A tryptophan in a loop of isomaltosyltransferase (ctsY) from Sporosarcina globispora is the landmark of this site, a surface otherwise rich in small and polar residues. The binder is an antibody Fv.

Target sequence: VEYEAEFGVQSGVSTNTNHAGYTGTGFVDGFETLGDNVAFDVSVKAAGTYTMKVRYSSGAGNGSRAIYVNNTKVTDLALPQTTSWDTWGTATFSVSLSTGLNTVKVSYDGTSSLGINFDNIAIV

Starting design: VH: QVQLQESGPGLVKPSETLSLTCTVSGFSISSYYVHWVRQAPGKGLEWLGVIWSSGRTDYNTPFTSRLTISVDTSKNQFSLKLSSVTAADTAVYYCAREWYGYTYGPFDYWGQGTLVTVSS VL: EIVLTQSPDFQSVTPKEKVTITCRASQSIGSNIHWYQQKPDQSPKLLIKRASQSISGIPSRFSGSGSGTDFTLTINSLEAEDAATYYCHQSYKWPLTFGQGTKLEIK

This is the structural model for those sequences.
């Protein structure tokens, strides 16, 4: 199940289309201020450990974003450089999810780096 | 305090290579990207190109065969070389920093500019 | 390449009046337009980003609006120090381009 970034709940960020290769109707950029984020309601039938993936572009270098689940930080996700801003990579992480609805955020916080373009997040 | 400063020869002969340096301070060159923009006397602004922290460059189409942008991270210096110049290359040359978090985005700090005249 | 056409090319204006400058893009660019002020013998100065977003340190009389292809920079209650040339700039698509400029002079 894929969650498009442009349909997530955006705080401090915005949808853009100024680079090719995104899925859906766009991607999210504008992670410039601490706390800027996109949030998703992710529902699972059983509590457990899940592998999720972020599709992103980081054409200027190695970036990173913080991942929060239910308002608790779970990791600083490395987003290795992509070969261009029109090339998209995938970064994966493990997360514990509760039965039912979980709020998953991709956030720019004090340990985050670089501008990146965020396309979608998915359960693998 | 963010600063960008262009430097280089003010006069270049036709057919030779124009070579400029932009020295920066007050920000991490690994996190911000510096673009080159020029302005012919009495004319508008023309984007030339950018170098990313990875070393990759994007150049405006008319300049792809003549333009080289590079960076020396140990000196906090960006360089611009434009080969085979003509009178049409006479301009004030600026380096400018891209606003953090966008790509592509606006330019929040500019150098003072340096005039380069192409003349015999 | 995306062409930005500004209007007017030149305007002589009276202090305290409202001034509008338009920028039309040759294709839709969302809100990927930025506005700069350039005074004689100075480098450009960013006034507005992403069509309408304010910049810290820029007087509130400057505002921007628009999306898609048509954008406007507004100066509410013009001041003498606002005499300058104004440029729009698109960051939607490589190569980046600027409008041809709008020169404002004080009557």
């Amino acid at each position: 199940v894929e969650y498009e970034a442009e349909f997530g709940v955006q705080s401090g960020v915005s949808t853009n289309t100024n680079h090719a290769g995104y899925t859906g109707t766009g991607f999210v950029d504008g992670f410039e201020t601490l706390g800027d984020n996109v949030a998703f309601d992710v529902s699972v039938k059983a509590a457990g450990t899940y592998t999720m993936k972020v599709r992103y572009s980081s054409g200027a270098g190695n970036g990173s974003r913080a991942i929060y689940v239910n308002n608790t930080k779970v990791t600083d996700l490395a987003l290795p450089q992509t070969t261009s801003w029109d090339t998209w990579g995938t970064a994966t992480f493990s997360v514990s999810l509760s039965t039912g609805l979980n709020t998953v955020k991709v956030s720019y916080d004090g340990t985050s780096s670089l501008g990146i373009n965020f396309d979608n997040i998915a359960i693998v | 305090q963010v600063q960008l400063q262009e430097s280089g020869p003010g006069l270049v002969k036709p057919s030779e290579t124009l070579s400029l340096t932009c020295t920066v301070s007050g920000f991490s060159i690994s996190s911000y990207y510096v673009h080159w923009v020029r302005q012919a006397p009495g004319k508008g602004l023309e984007w030339l190109g950018v170098i990313w922290s990875s070393g990759r460059t994007d150049y405006n189409t008319p300049f792809t065969s003549r333009l080289t942008i590079s960076v020396d991270t140990s000196k906090n210096q960006f360089s611009l070389k434009l080969s085979s110049v003509t009178a049409a290359d006479t301009a004030v040359y600026y380096c400018a920093r891209e606003w953090y978090g966008y790509t592509y985005g606006p330019f929040d700090y500019w150098g003072q500019g340096t005039l380069v005249t192409v003349s015999s | 390449e995306i062409v930005l056409t500004q209007s007017p090319d030149f305007q002589s204006v009276t202090p305290k009046e409202k001034v509008t400058i338009t920028c039309r893009a040759s294709q839709s660019i969302g809100s990927n337009i930025h506005w700069y002020q350039q005074k004689p013998d100075q480098s450009p100065k960013l006034l507005i980003k992403r069509a309408s977003q304010s910049i810290s340190g820029i007087p509130s009389r400057f505002s921007g609006s628009g999306s898609g292809t048509d954008f406007t920079l507004t100066i509410n209650s013009l001041e003498a120090e606002d005499a300058a040339t104004y440029y729009c700039h698109q960051s939607y698509k490589w190569p980046l381009t600027f409008g041809q400029g709008t020169k404002l002079e004080i009557k």

Every structure and outcome here is a computed prediction, and none has been tested experimentally. Binder residues are marked VH or VL and numbered sequentially along each chain; unmarked residues belong to the target.

At the start, CDR-H2 lies against A60 and that tryptophan, W85. CDR-H3 reaches H19, G30, E32, W85, Y108 and L114, while VL meets S14, N16, T17, N18 and D29.

## Trial 1: VH 30, 53 and 103

VH S30→Y, VH S53→T and VH T103→S are made together. Beforehand, VH S30 grazes L114, VH S53 hydrogen-bonds to the A60 backbone, and VH T103 rests against W85 while its backbone bonds to H19.

The result is a large predicted loss, and the starting design stays. No reliable pose emerges, so the contacts cannot say which substitution is responsible.

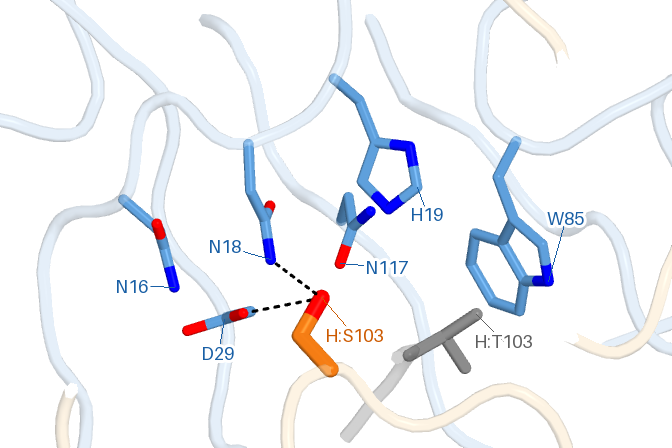
VH T103→S near H19, W85 and N117, with the old side chain gray, the new one orange and target residues blue. Dashes in these pictures mark polar contacts in a single prediction; the text counts only contacts that most of the models share.

## Trial 2: VH 103

VH T103→S alone removes a methyl group from the residue touching H19 and W85.

It is predicted to strengthen binding and becomes the running best. The serine stays against W85 and adds hydrogen bonds to H19, N117 and, through its backbone, N18, although VH R56 loses its bond to the T83 backbone. The slimmer side chain probably positions its hydroxyl more freely.

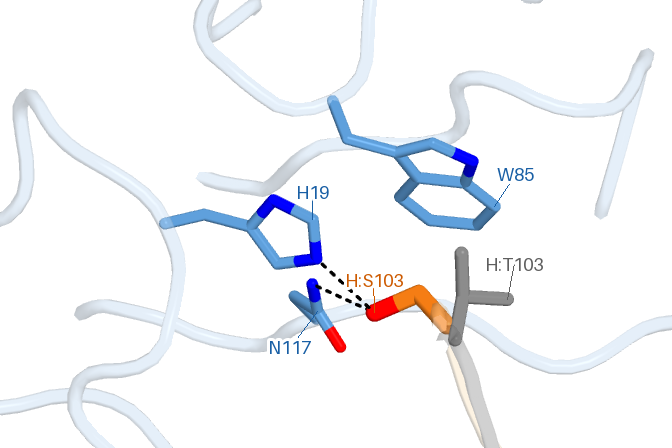
VH T103→S with H19, W85 and N117.

## Trial 3: VH 30, 53 and 101

This trial combines VH S30→T, VH S53→T and VH G101→A. The first serine brushes L114, while the second serine and the glycine make backbone-to-backbone hydrogen bonds with A60 and G30, respectively.

Predicted binding is essentially unchanged, and nothing is kept. VH T53 adds a bond to A60 and contact with L114, and VH A101 fits against G30 and E32. However, VH W99 loses its bond to E32 and VH Y100 rearranges its contacts, so gains and losses may cancel.

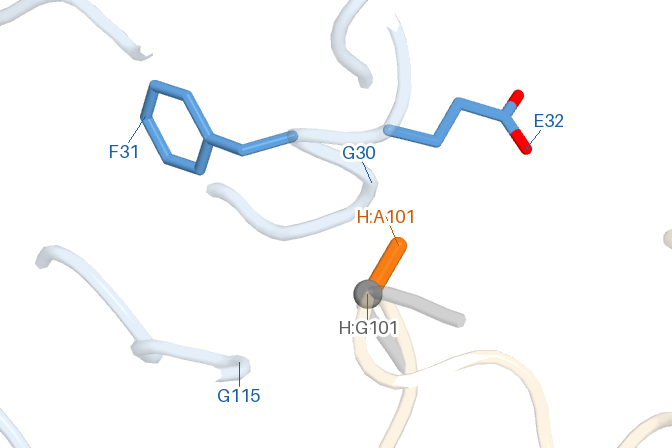
VH G101→A with G30, F31, E32 and G115.

## Trial 4: VH 30 and 53, VL 94

VH S30→T and VH S53→T, beside L114 and A60, now come with VL W94→Y, at a position with no stable target contact.

The design ranks lower and is dropped. VL Y94 makes no lasting contact either, but backbone bonds from VH 53 to A60 and VH S103 to H19 disappear, as does the VH Y100 bond to L114. Any effect of the new tyrosine is presumably indirect.

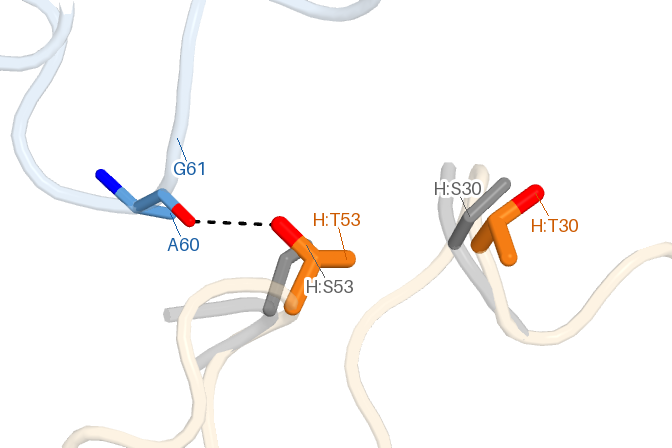
VH S53→T and VH S30→T with A60 and G61.

## Trial 5: VH 30 and 53

VH S30→T and VH S53→T are tried by themselves, replacing the serines that skim L114 and bond to A60.

Predicted binding is improved, and both enter the running best. VH T53 holds the A60 backbone with two hydrogen bonds instead of one, while VH T30 still only skims L114. Branched threonines may steady the loops, though neither can be credited separately.

This design is one residue away from each of three earlier ones. By comparison, VH A101 cancels the predicted gain, VL Y94 reverses it, and tyrosine at VH 30 does far worse than threonine, perhaps because of its bulk.

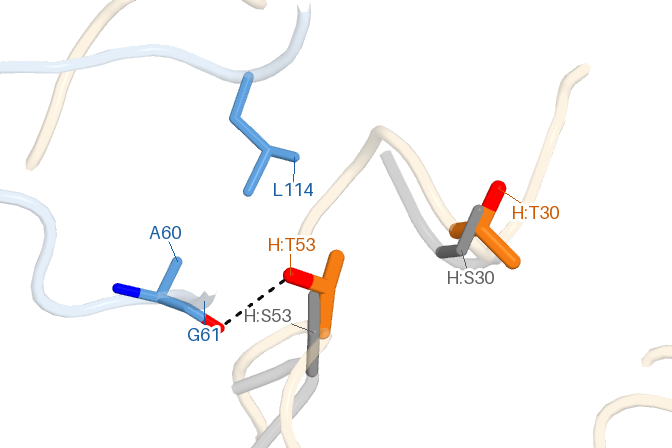
VH S53→T and VH S30→T with A60, G61 and L114.

## Trial 6: VL 30 and 33

VL G30→S and VL I33→L alter two CDR-L1 residues that have no persistent contact with the target.

The ranking hardly moves, so the running best stands. VL S30 just reaches T17, and VL Y92 settles against it too. These peripheral contacts seem to add little.

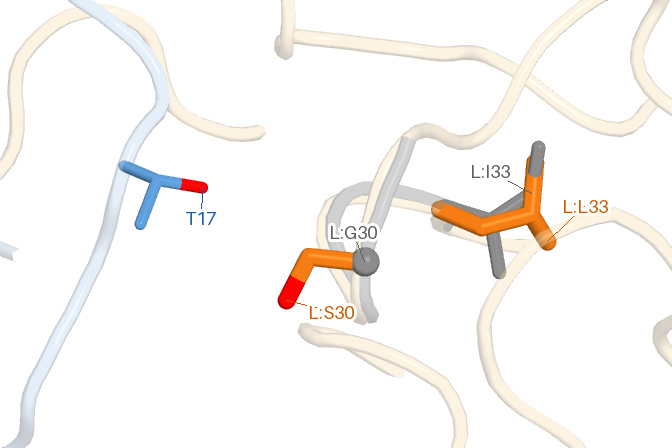
VL G30→S and VL I33→L with T17.

## Trial 7: VH 31 and 100, VL 49 and 50

The substitutions are VH S31→V, VH Y100→H, VL K49→F and VL R50→N. VH S31 and VL K49 lightly touch L114 and E32, respectively. VH Y100 lies against E32, Y108 and L114, hydrogen-bonding to the last two, and VL R50 bonds to S14 and forms a salt bridge with D29.

The set is expected to hurt badly and is discarded. The model finds no dependable pose. Shortening the well-connected tyrosine and arginine is a plausible cause, but neither change is isolated.

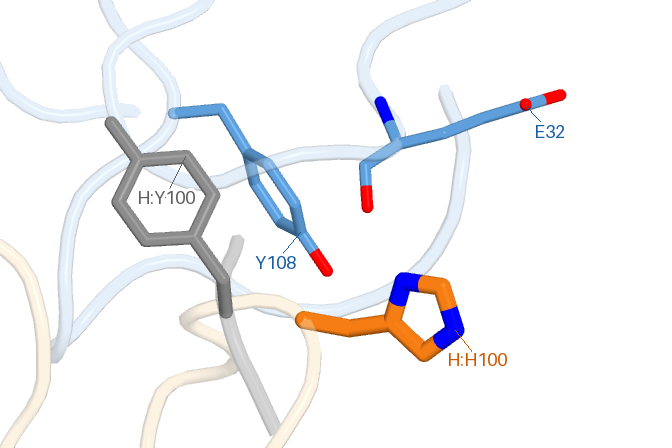
VH Y100→H with E32 and Y108, the old binder laid onto the new pose.

## Trial 8: VH 31 and 103

VH S31→H changes a residue at the fringe of L114, and VH S103→A removes a hydroxyl that currently bonds to W85.

Predicted binding stays about level, and neither is kept. VH H31 remains marginal, while VH A103 retains the W85 packing and the backbone bond to H19, and VH Y104 gains contact with W85. Small size may therefore matter more at VH 103 than the hydroxyl.

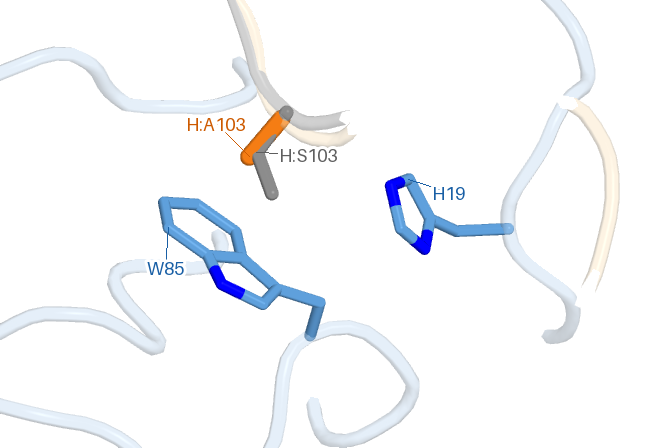
VH S103→A with H19 and W85.

## Trial 9: VH 98, VL 32, 33 and 94

VH E98→Q accompanies VL N32→D, VL I33→L and VL W94→R. Of the old residues, only VL N32 consistently engages the target, bonding to N16 and leaning on N18.

This is a predicted gain, and all four are carried forward. VL D32 keeps the N16 bond, and the other three still lack stable contacts. Elsewhere, VL K49 forms a salt bridge with E32, and VH S103 trades its backbone bond to H19 and its bond to W85 for side-chain contacts with H19. The more positive net charge may suit a site containing D29 and E32, but no single substitution can claim the gain.

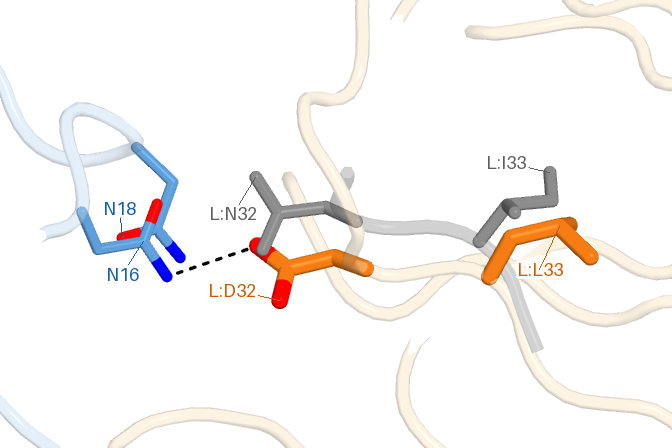
VL N32→D and VL I33→L with N16 and N18.

## Trial 10: VH 54 and 56, VL 93

Here VH S54→T joins VH R56→Q and VL K93→R. VH S54 bonds twice to the A60 backbone and once to Q81, VH R56 bonds to the G59 backbone, and VL K93 has no regular partner on the target.

Predicted binding is reduced, so the running best holds. VH Q56 bonds to Q81 and the T83 backbone, but VH T54 loses both A60 bonds and VH G101 loses its bond to G30. Those losses probably outweigh the additions, which include a salt bridge from VL R94 to D86.

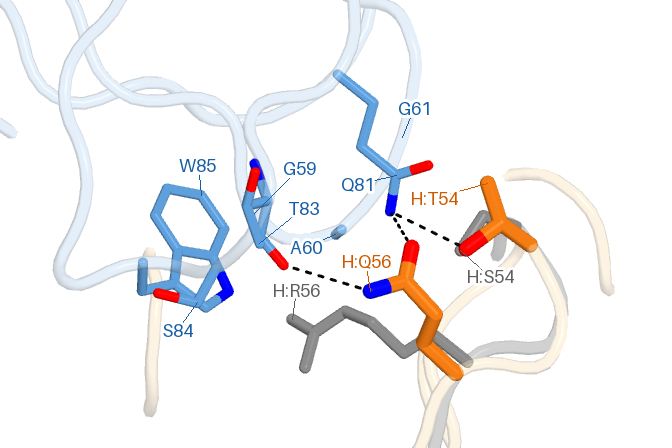
VH S54→T and VH R56→Q with G59, A60, Q81 and T83.

## Trial 11: VH 56, VL 32 and 93

VH R56→Q, at the G59 contact, and VL K93→R return with VL D32→E, which lengthens the acid bonded to N16.

The design ranks about the same and is not adopted. VH Q56 again finds Q81 and T83. VL E32 keeps the N16 bond but approaches the like-charged D29, and the VH G101 bond, the VL K49 salt bridge and the VL R50 bond to S14 are lost. The contacts do not explain why this costs so little. The result suggests, without isolating it, that VH S54→T caused the previous drop.

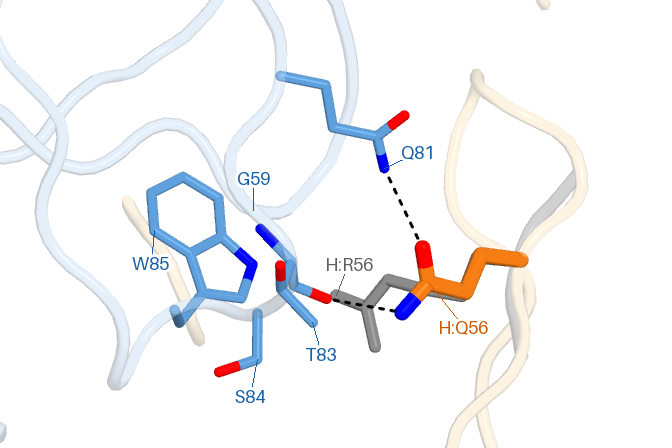
VH R56→Q with G59, Q81 and T83.

## Trial 12: VH 53

VH T53→Y puts an aromatic ring where threonine bonds twice to the A60 backbone.

It is predicted to weaken binding sharply and is rejected. No trustworthy pose remains to inspect, but a residue this close to the target's backbone probably has little room for a ring.

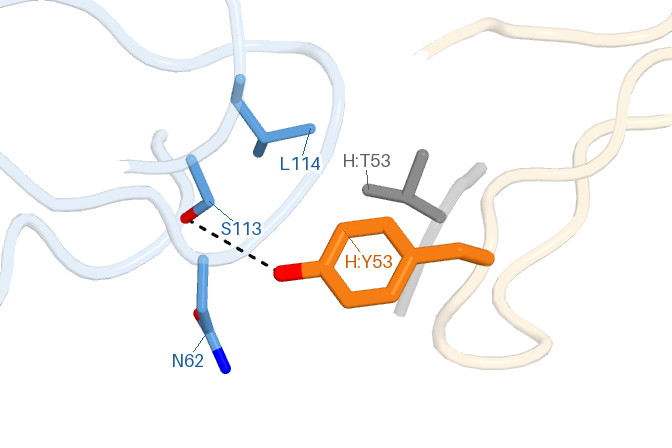
VH T53→Y with N62, S113 and L114, the old binder laid onto the new pose.

## Trial 13: VH 52, 54 and 103

VH W52→M, VH S54→H and VH S103→Q come together. VH W52 spans A60 and W85, VH S54 bonds to A60 and Q81, and VH S103 nestles against H19 and W85.

The design ranks far lower and is set aside, its placement on the target uncertain. Losing the flat indole or enlarging either serine could be responsible.

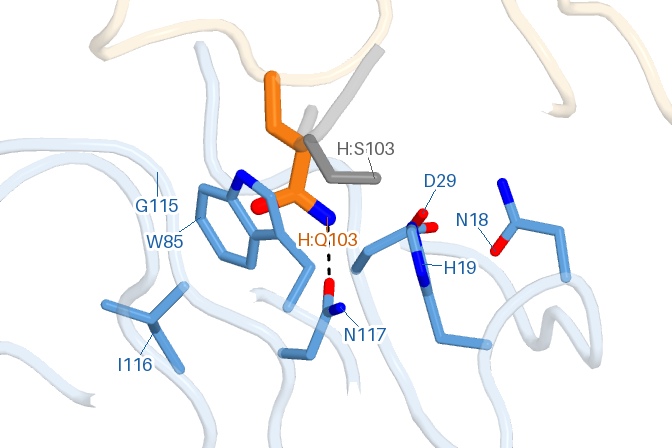
VH S103→Q with N18, H19, W85 and N117.

## Trial 14: VL 93

VL K93→S removes a charge from a residue with no sustained target contact.

Predicted binding is about the same, and the lysine stays. The serine does not engage the target either. VH R56 now touches S84 and VL R94 pairs with D86, apparently to little effect.

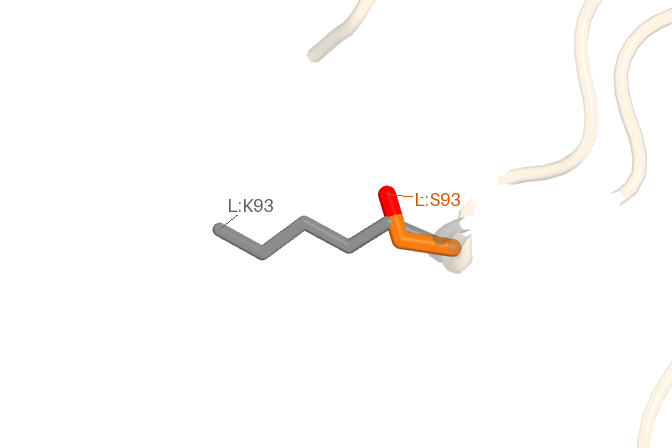
VL K93→S, with no target residue close enough to draw.

## The final design

The overall best comes from trial 9. It carries VH S30→T, S53→T, E98→Q and T103→S, and VL N32→D, I33→L and W94→R. It ranks far higher than the start, with a confidently predicted interface.

Final sequence: VH: QVQLQESGPGLVKPSETLSLTCTVSGFSITSYYVHWVRQAPGKGLEWLGVIWTSGRTDYNTPFTSRLTISVDTSKNQFSLKLSSVTAADTAVYYCARQWYGYSYGPFDYWGQGTLVTVSS VL: EIVLTQSPDFQSVTPKEKVTITCRASQSIGSDLHWYQQKPDQSPKLLIKRASQSISGIPSRFSGSGSGTDFTLTINSLEAEDAATYYCHQSYKRPLTFGQGTKLEIK

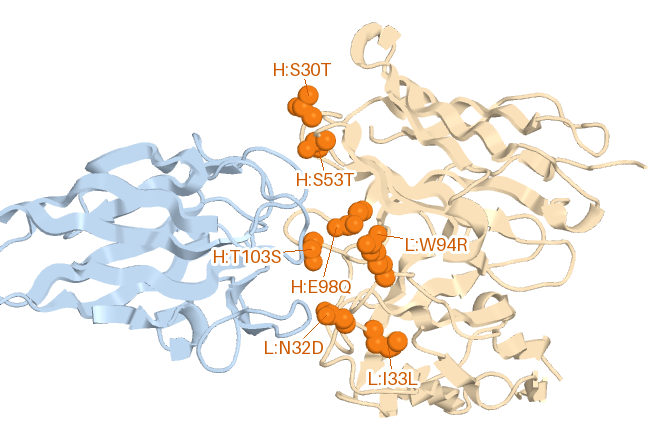
The final complex, with the target pale blue, the binder pale orange and side chains that differ from the start as orange spheres.

## What the target wants

The predictions favor small residues against the target, flanked by aromatics. That means threonine at VH 53 and serine at VH 54 along the A60 backbone, threonine at nearby VH 30, glycine at VH 101 against G30, and serine, or possibly alanine, at VH 103 by H19 and W85.

VH Y33, W52, Y100, Y102 and Y104 and VL Y92 supply the aromatic packing, though none is tested alone. E32 takes hydrogen bonds from VH W99 and VH Y102 and a salt bridge from VL K49, while VL D32 and VL R50 offer polar partners to N16 and S14.

The predictions argue against tyrosine at VH 30, VH 53 or VL 94. Less certainly, they disfavor enlarging VH 54 or VH 103 and replacing VH W52, VH Y100 or VL R50.